The starting design is a 70-residue helical minibinder that lays its second and third helices against a carrier domain-containing protein from Streptomyces. All structures and outcomes described here are computed predictions, untested by experiment.

Target: MAEQLIVDALVRLIVRHFEMDPAQLSADSNLQHLGLDSIALAELLVVVEEETGIEVPLTDQAMPAGPEVTLAAVADYVARFTDESTRAVLHTLAAAPADVDA

Starting design: SPPTAQELMDLIRAFIELVRASPPEDEPAHERALLAILDAYRSVARRGASLEDRREIRRLLREARRAFSQ

Modelled complex:
Amino acid sequence: MAEQLIVDALVRLIVRHFEMDPAQLSADSNLQHLGLDSIALAELLVVVEEETGIEVPLTDQAMPAGPEVTLAAVADYVARFTDESTRAVLHTLAAAPADVDA
Amino acid sequence: SPPTAQELMDLIRAFIELVRASPPEDEPAHERALLAILDAYRSVARRGASLEDRREIRRLLREARRAFSQ
């Protein structure tokens, strides 16, 4: 089950970095349908680390892949590398306005 | 050793020109290079790159992804 805190943080990062409409995004959103390929997913995970400090591997076998990948699946992957200190940063990120230039 | 923020910006700019000049057959090599660039950005960010530098690198990364996806 995807943690809503992480889903909310990912939504804000996607809106800011990929300049997407937040109305398009939910836990069930399919990355391929959003136009986010495996490279964009890797790019998103890099942005996650830069904003939160969560060191999410880009080459781990458990990394979500394929046409069925949802935002929830990405959140589940990120959760594996989240700890108490980085969770505090996630709370700050999830509460912030979804500005393009934040 | 990992690049400075300026060296990374220069590398991304060179990558964009390379991709635009290259045939489609080179796409797997470009994918590997882009992933290496992303890993280098992690290093730059971990070293505390300034906000200005991080904004410019992210802008260049968006440009690079667009070039790769053409």
């Amino acid at each position: 089950m995807a943690e809503q805190l992480i889903v909310d943080a990912l939504v804000r990062l996607i809106v800011r970095h990929f300049e997407m409409d937040p109305a398009q995004l939910s836990a069930d959103s399919n990355l391929q349908h959003l136009g986010l390929d495996s490279i964009a997913l890797a790019e998103l995970l890099v942005v996650v680390e830069e904003e939160t400090g969560i060191e999410v591997p880009l080459t781990d076998q458990a990394m979500p892949a394929g046409p069925e990948v949802t935002l929830a699946a990405v959140a589940d992957y990120v959760a594996r590398f989240t700890d108490e200190s980085t969770r505090a940063v996630l709370h700050t990120l999830a509460a912030a306005p979804a500005d393009v230039d934040a | 050793s990992p690049p400075t923020a300026q060296e990374l910006m220069d590398l991304i700019r060179a990558f964009i020109e390379l991709v635009r000049a290259s045939p489609p057959e080179d796409e797997p090599a470009h994918e590997r290079a882009l992933l290496a660039i992303l890993d280098a950005y992690r290093s730059v960010a971990r070293r505390g790159a300034s906000l200005e530098d991080r904004r410019e690198i992210r802008r260049l990364l968006r440009e690079a992804r667009r070039a790769f996806s053409q």

The binder's second helix covers a nonpolar strip formed by target Ile39, Ala42 and Val46, with binder Leu38 at its centre. Around this strip, arginines from both helices pair with target Glu43, Glu49, Glu50 and Glu51. This design is the first running best, and every replacement is made in the binder.

## Round 1

Pro28Glu, Tyr41Phe and Phe68Ile are made together. Pro28 has no steady partner, Tyr41 rests on target Val46 and hydrogen-bonds to target Glu50, and Phe68 touches target Ile39. In this variant, the predicted interaction is preserved, and the running best stands.

Phe41 lies against both of the tyrosine's partners, while Glu28 and Ile68 make no lasting contact. The hydroxyl at position 41 appears dispensable.

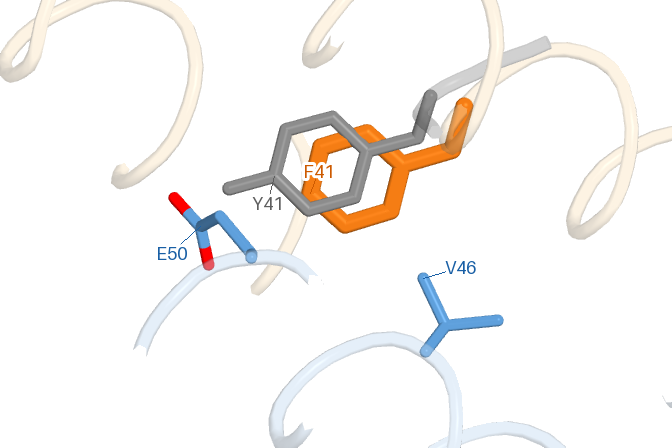
Tyr41Phe, with the old side chain gray, the new one orange, and target Val46 and Glu50 blue. The close-ups each come from a single predicted structure, whose polar contacts are dashed; only those that persist from model to model count as bonds in the text.

## Round 2

Leu35Ile, Leu38His and Arg54His alter both helices. Leu35 touches target Ile39, Leu38 sits on target Ala42, Glu43 and Val46, and Arg54 pairs with target Glu50. With these in place, predicted binding is weaker than for the running best.

No reliable pose emerges. A polar histidine on the nonpolar strip is a plausible cause, though the replacements cannot be separated.

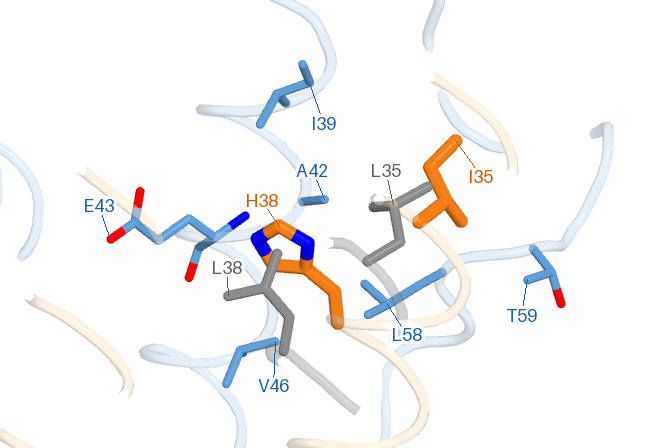
Leu38His and Leu35Ile beside target Ile39, Ala42, Glu43, Val46, Leu58 and Thr59.

## Round 3

Leu38Gln changes the same central leucine, alongside Glu31Phe and Arg62Thr, whose old side chains touch target Ile39 and His17 respectively. In this variant, the modelled bond with the target is weaker than in the running best.

The binder's placement is uncertain. Glutamine puts an amide where leucine offers hydrocarbon, which may contribute.

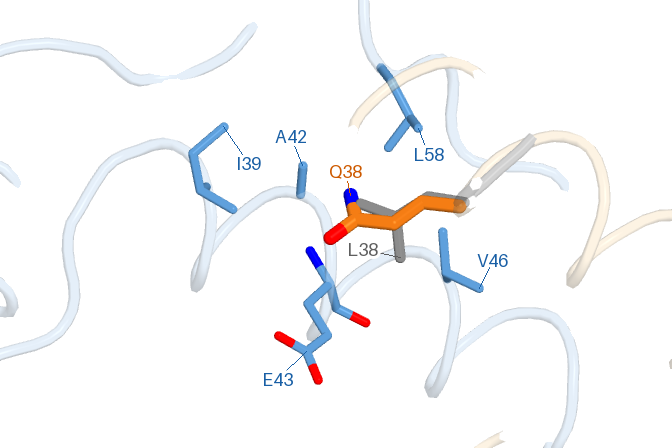
Leu38Gln laid onto the earlier design's pose, near target Ile39, Ala42, Glu43, Val46 and Leu58.

## Round 4

This round combines Arg42Lys, Arg54Val and Arg66Glu. Arg42 touches target Val46 and Leu58 and bonds to the target's Glu49 and Val56 backbone. Arg54 pairs with target Glu50, and Arg66 grazes target Glu19. Predicted binding is essentially unaffected, and nothing is carried forward.

Lys42 keeps the arginine's partners, Val54 and Glu66 have none, and binder Arg58 loses its bridge to target Glu51. The salt bridge from position 54 seems expendable, perhaps because Arg58 also reaches target Glu50.

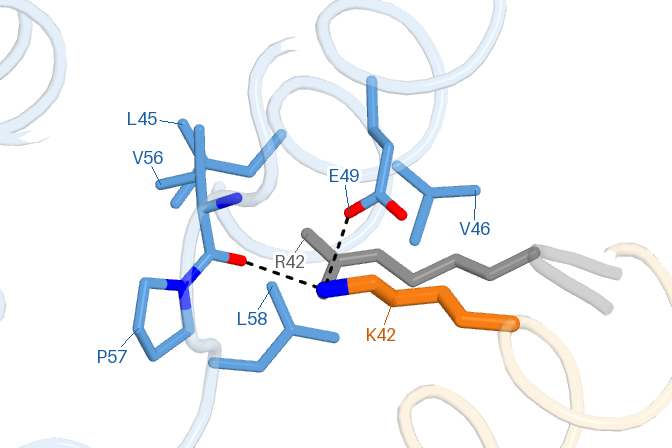
Arg42Lys among target Leu45, Val46, Glu49, Val56, Pro57 and Leu58.

## Round 5

Arg42Lys returns with Arg58Lys and Ser69Gln. Arg58 lies against target His17 and Val47 and pairs with target Glu50 and Glu51, while Ser69 scarcely reaches target Asp37. The prediction is that the set enhances binding, and it becomes the running best.

Lys42 preserves the old contacts, Lys58 keeps target His17 and Glu50, and Gln69 hydrogen-bonds to target Asp37. Glutamine's longer reach may help, but its share is not isolated.

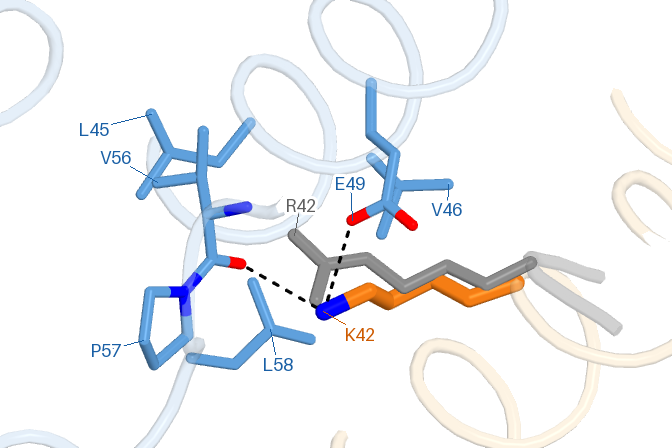
Arg42Lys with target Leu45, Val46, Glu49, Val56, Pro57 and Leu58.

## Round 6

Tyr41His replaces the ring lying across target Val46 and Glu50. In the Tyr41His variant, the predicted interaction is greatly weakened.

The complex has no dependable pose. Histidine is smaller and more polar, so the position probably needs a broad hydrophobic face over target Val46.

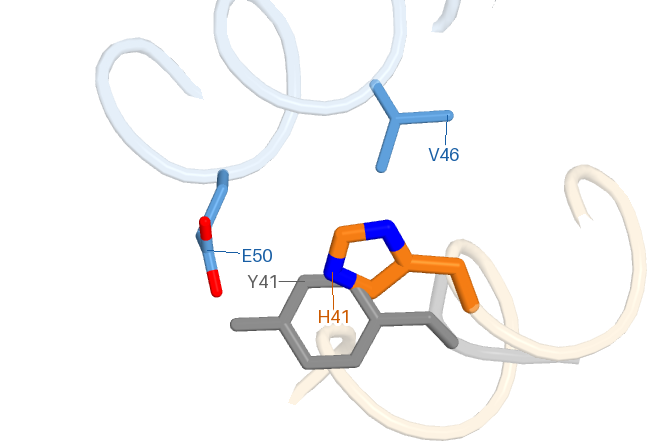
Tyr41His beside target Val46 and Glu50.

## Round 7

Arg65Met changes an arginine that runs along target Phe18, Ile39 and Ala40 and pairs with target Glu43. With Arg65Met in place, computed binding is weaker than for the running best.

Methionine touches target Ile39 and Glu43 but cannot form the salt bridge, and binder Lys58 and Arg62 lose contacts with target His17. The site seems to need a charged tip as well as a long stem.

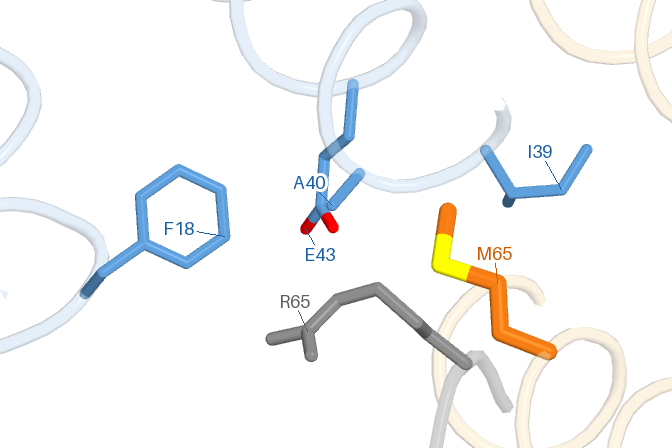
Arg65Met among target Phe18, Ile39, Ala40 and Glu43.

## Round 8

Leu34Tyr enlarges a side chain whose only partner is target Ile39. In the Leu34Tyr variant, the modelled bond is far stronger than in the running best, and the replacement is kept.

Tyr34 still covers target Ile39 and extends to target Glu43, touching it and forming a hydrogen bond, although binder Leu35 slips off the isoleucine. Tyrosine likely suits this boundary by offering a ring to the nonpolar surface and a hydroxyl to the carboxylate.

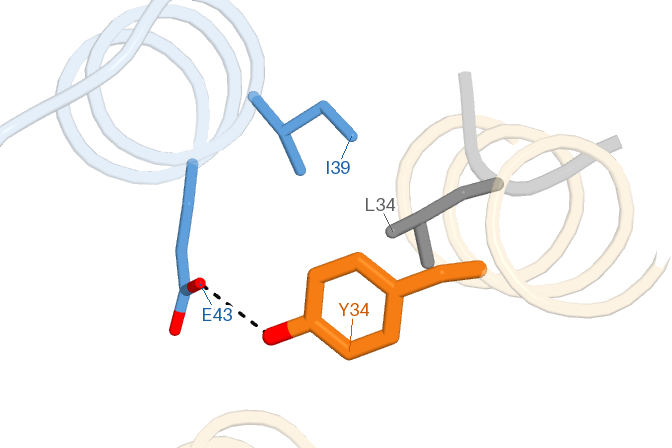
Leu34Tyr beside target Ile39 and Glu43.

## Round 9

Arg46Tyr replaces an arginine that pairs with target Glu49 and leans on target Glu55. Predicted binding is about the same, so the running best keeps its arginine.

Tyr46 lies against both glutamates and hydrogen-bonds to target Glu49, which may offset the lost salt bridge.

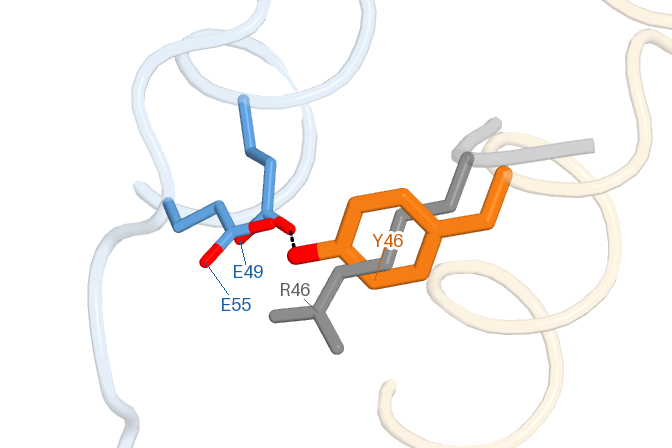
Arg46Tyr beside target Glu49 and Glu55.

## Round 10

Glu31Met, Tyr41Glu and Lys58Met come together. Glu31 touches target Ile39, Tyr41 covers target Val46 and Glu50, and Lys58 pairs with target Glu50 and Glu51 near the like charge of target Arg16. The prediction is that the set sharply reduces binding.

No trustworthy arrangement is found. Putting an acid in place of the ring while removing a positive charge probably sacrifices packing and repels the target's glutamates.

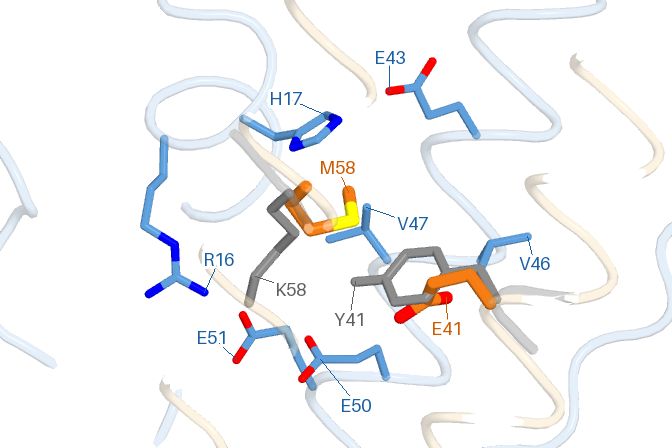
Lys58Met and Tyr41Glu laid onto the earlier design's pose, near target Arg16, His17, Val46, Glu50 and Glu51.

## Round 11

Tyr41Phe, now alone, removes the hydroxyl from the ring over target Val46 and Glu50. In this variant, the predicted interaction is strengthened, and Phe41 joins the running best.

The ring keeps its partners. Binder Leu35 regains target Ile39 and Lys58 settles against target Glu50, while Lys42 leaves target Leu58. A wholly nonpolar ring may fit better here. In round 1, the accompanying replacements or the different background may have hidden that benefit.

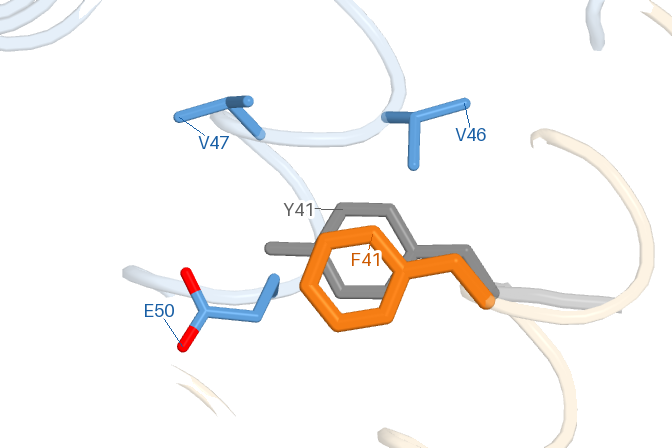
Tyr41Phe beside target Val46, Val47 and Glu50.

## Round 12

Leu61Asn, Arg62Asn and Arg65Met all fall on the third helix. Leu61 brushes target His17 and Glu43, Arg62 hydrogen-bonds to that histidine and touches target Glu19, and Arg65 pairs with target Glu43. With these in place, expected binding is far weaker than for the running best.

The binder cannot be placed with confidence. Arg65Met is unfavorable alone, and the asparagines may strip away further charge and packing.

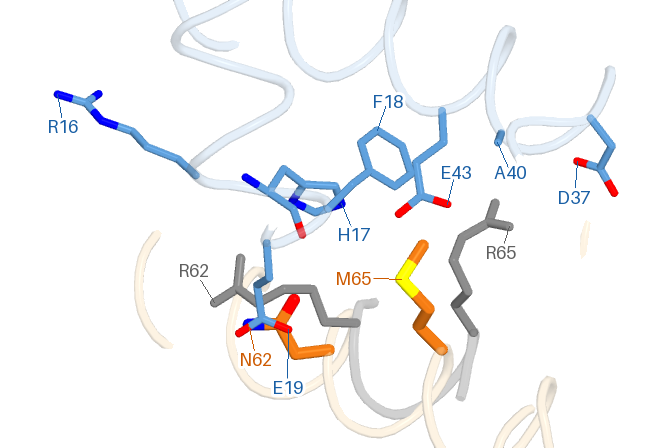
Arg65Met and Arg62Asn laid onto the earlier design's pose, near target His17, Phe18, Glu19, Ala40 and Glu43.

## Round 13

The replacements are Arg54Tyr, Lys58Glu and Phe68Trp. Arg54 and Lys58 share target Glu50, Lys58 also pairs with target Glu51, and Phe68 skims target Ile39. In this variant, the computed bond is far weaker than in the running best.

The pose is unresolved. Reversing a charge beside the target's glutamates is a likely cause, though the added rings may also interfere.

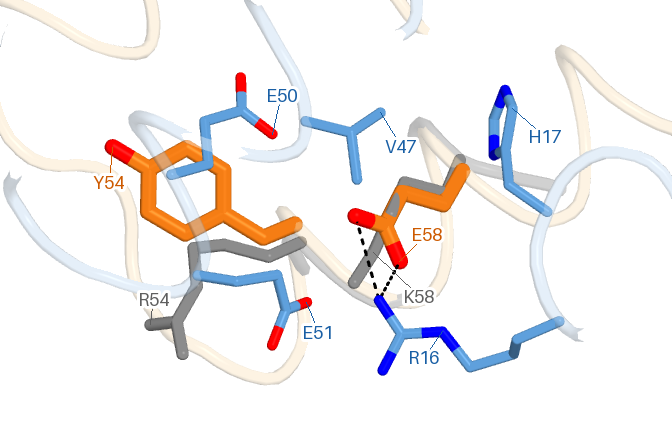
Lys58Glu and Arg54Tyr near target Arg16, His17, Val47, Glu50 and Glu51.

## Round 14

Leu38Met puts an unbranched chain where leucine rests on target Ala42 and Glu43. With this replacement, predicted binding suffers.

Met38 keeps both partners and adds target Val46, with mixed gains and losses elsewhere, so the contacts do not explain the result. Leucine's compact, less flexible shape may simply fit better.

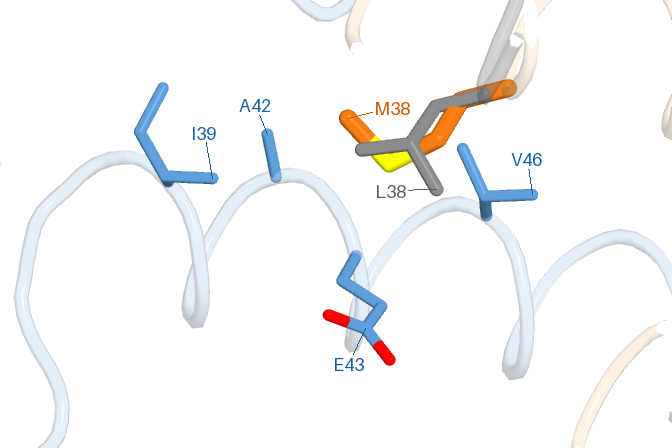
Leu38Met among target Ile39, Ala42, Glu43 and Val46.

## Round 15

Tyr34Leu, Lys42Arg and Lys58Arg restore starting residues. Tyr34 bonds to target Glu43, Lys42 to the target's Glu49 and Val56 backbone, and Lys58 to target Glu50 and Glu51. The prediction is that the set greatly reduces binding.

Leu34 reaches only target Ile39, and Arg42 lacks the backbone bond. Both arginines keep the salt bridges, with Arg58 adding target Asp101. Given round 8, losing the tyrosine probably explains much of the drop.

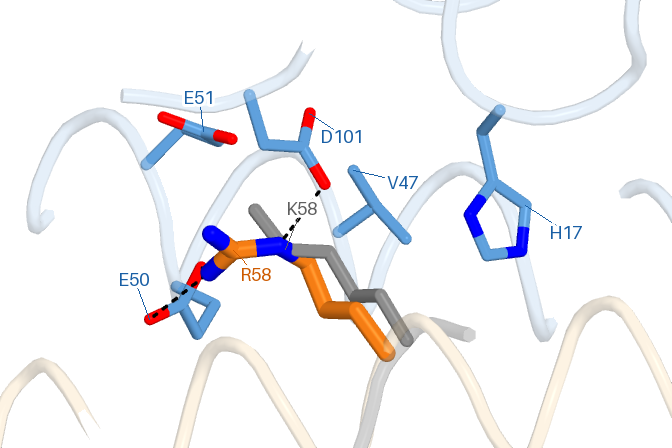
Lys58Arg among target His17, Val47, Glu50, Glu51 and Asp101.

## Round 16

Glu27Arg, Asp39Glu and Phe68Ile lie at the edge of the interface. Binder Glu27 and Asp39 have no steady partners, and Phe68 only grazes target Ile39. In this variant, the predicted interaction is strengthened, and all three are carried forward.

Arg27 forms a salt bridge with target Asp37, Glu39 reaches target Leu58, and Ile68 nestles against target Ile39. Matched charge and added packing could each help, but no replacement can be credited alone.

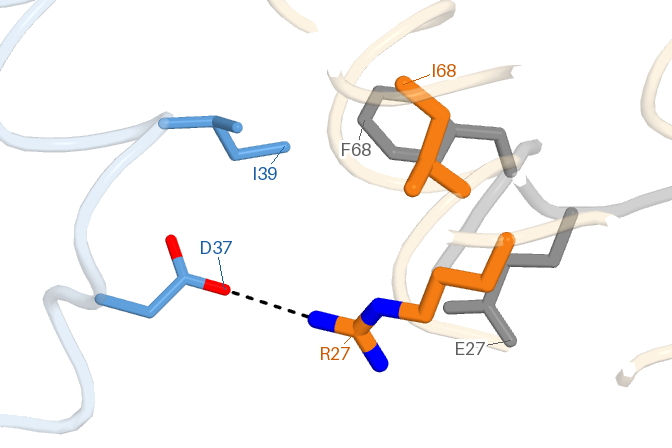
Phe68Ile and Glu27Arg beside target Asp37 and Ile39.

## Round 17

Tyr34Ser, Phe41Tyr and Arg66Gln are combined. Tyr34 spans target Ile39 and Glu43, Phe41 covers target Val46 and Glu50, and Arg66 now pairs with target Glu19. With these in place, modelled binding is far weaker than for the running best.

Ser34 touches target Ile39 but loses the hydrogen bond, and Gln66 has no lasting partner. Tyr41 gains a hydrogen bond to target Glu50, apparently too little to compensate. The result agrees with rounds 8 and 11.

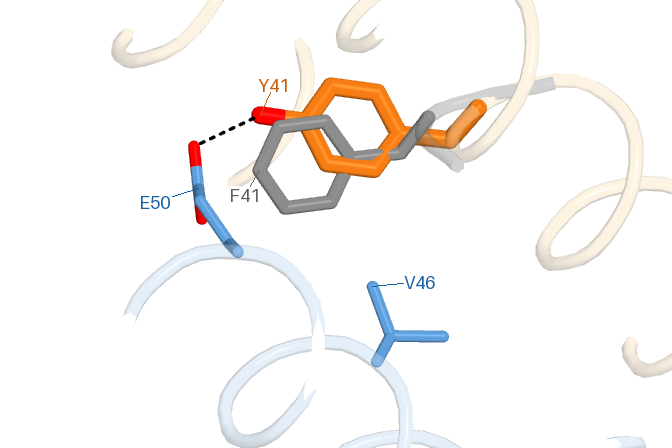
Phe41Tyr beside target Val46 and Glu50.

## Round 18

The replacements are Leu38Trp, Ala45His and Arg62Thr. Leu38 sits on target Ala42, Glu43 and Val46, Ala45 meets target Glu50, and Arg62 bonds to target His17. In this variant, the predicted bond is far weaker than in the running best.

No convincing pose remains. The larger side chains may crowd the second helix off the target, and threonine is probably too short to stand in for arginine.

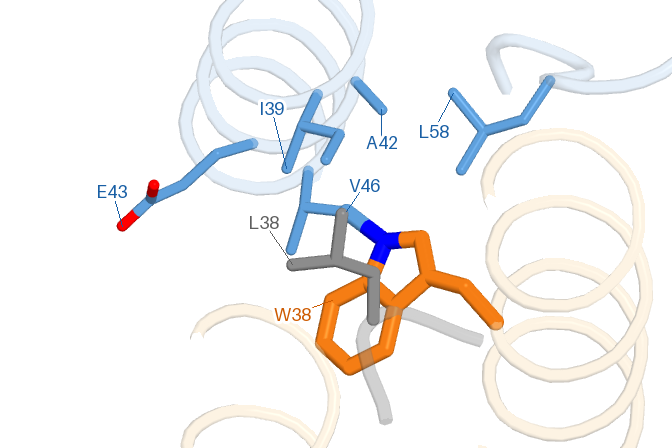
Leu38Trp among target Ile39, Ala42, Glu43, Val46 and Leu58.

## What the target favors

The best design overall is that of round 16: SPPTAQELMDLIRAFIELVRASPPEDRPAHERAYLAILEAFKSVARRGASLEDRREIKRLLREARRAIQQ

It carries Glu27Arg, Leu34Tyr, Asp39Glu, Tyr41Phe, Arg42Lys, Arg58Lys, Phe68Ile and Ser69Gln. Its interface is modelled with confidence, and it is predicted to bind far better than the starting design.

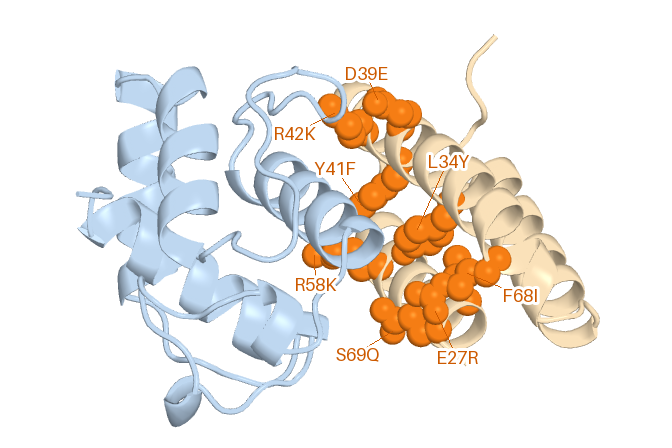
The whole final complex, with the target pale blue, the binder pale orange, and side chains that differ from the start as orange spheres.

The predictions favor a closely fitted nonpolar centre built on binder positions 34, 38 and 41. Position 34 does best with tyrosine, which covers target Ile39 and bonds to target Glu43. Position 38 prefers leucine, even over methionine, and position 41 prefers phenylalanine across target Val46 and Glu50. Single replacements support each of these choices, as they do arginine at position 65, opposite target Glu43.

Around that centre, the predictions favor long, positive side chains facing the target's acids: Lys42 toward target Glu49, Lys58 toward target Glu50 and Glu51, and Arg27, accompanied by the neutral Gln69, toward target Asp37. These preferences, like that for Arg62 against target His17, rest on combined replacements and are less certain. Some salt bridges appear optional, since position 46 tolerates tyrosine and position 54 accepts valine in one combination.

The predictions disfavor polar or oversized residues at binder position 38, histidine or an acid at 41, shorter side chains at 34, loss of the charge at 65, and a negative charge at 58 facing the target's glutamates.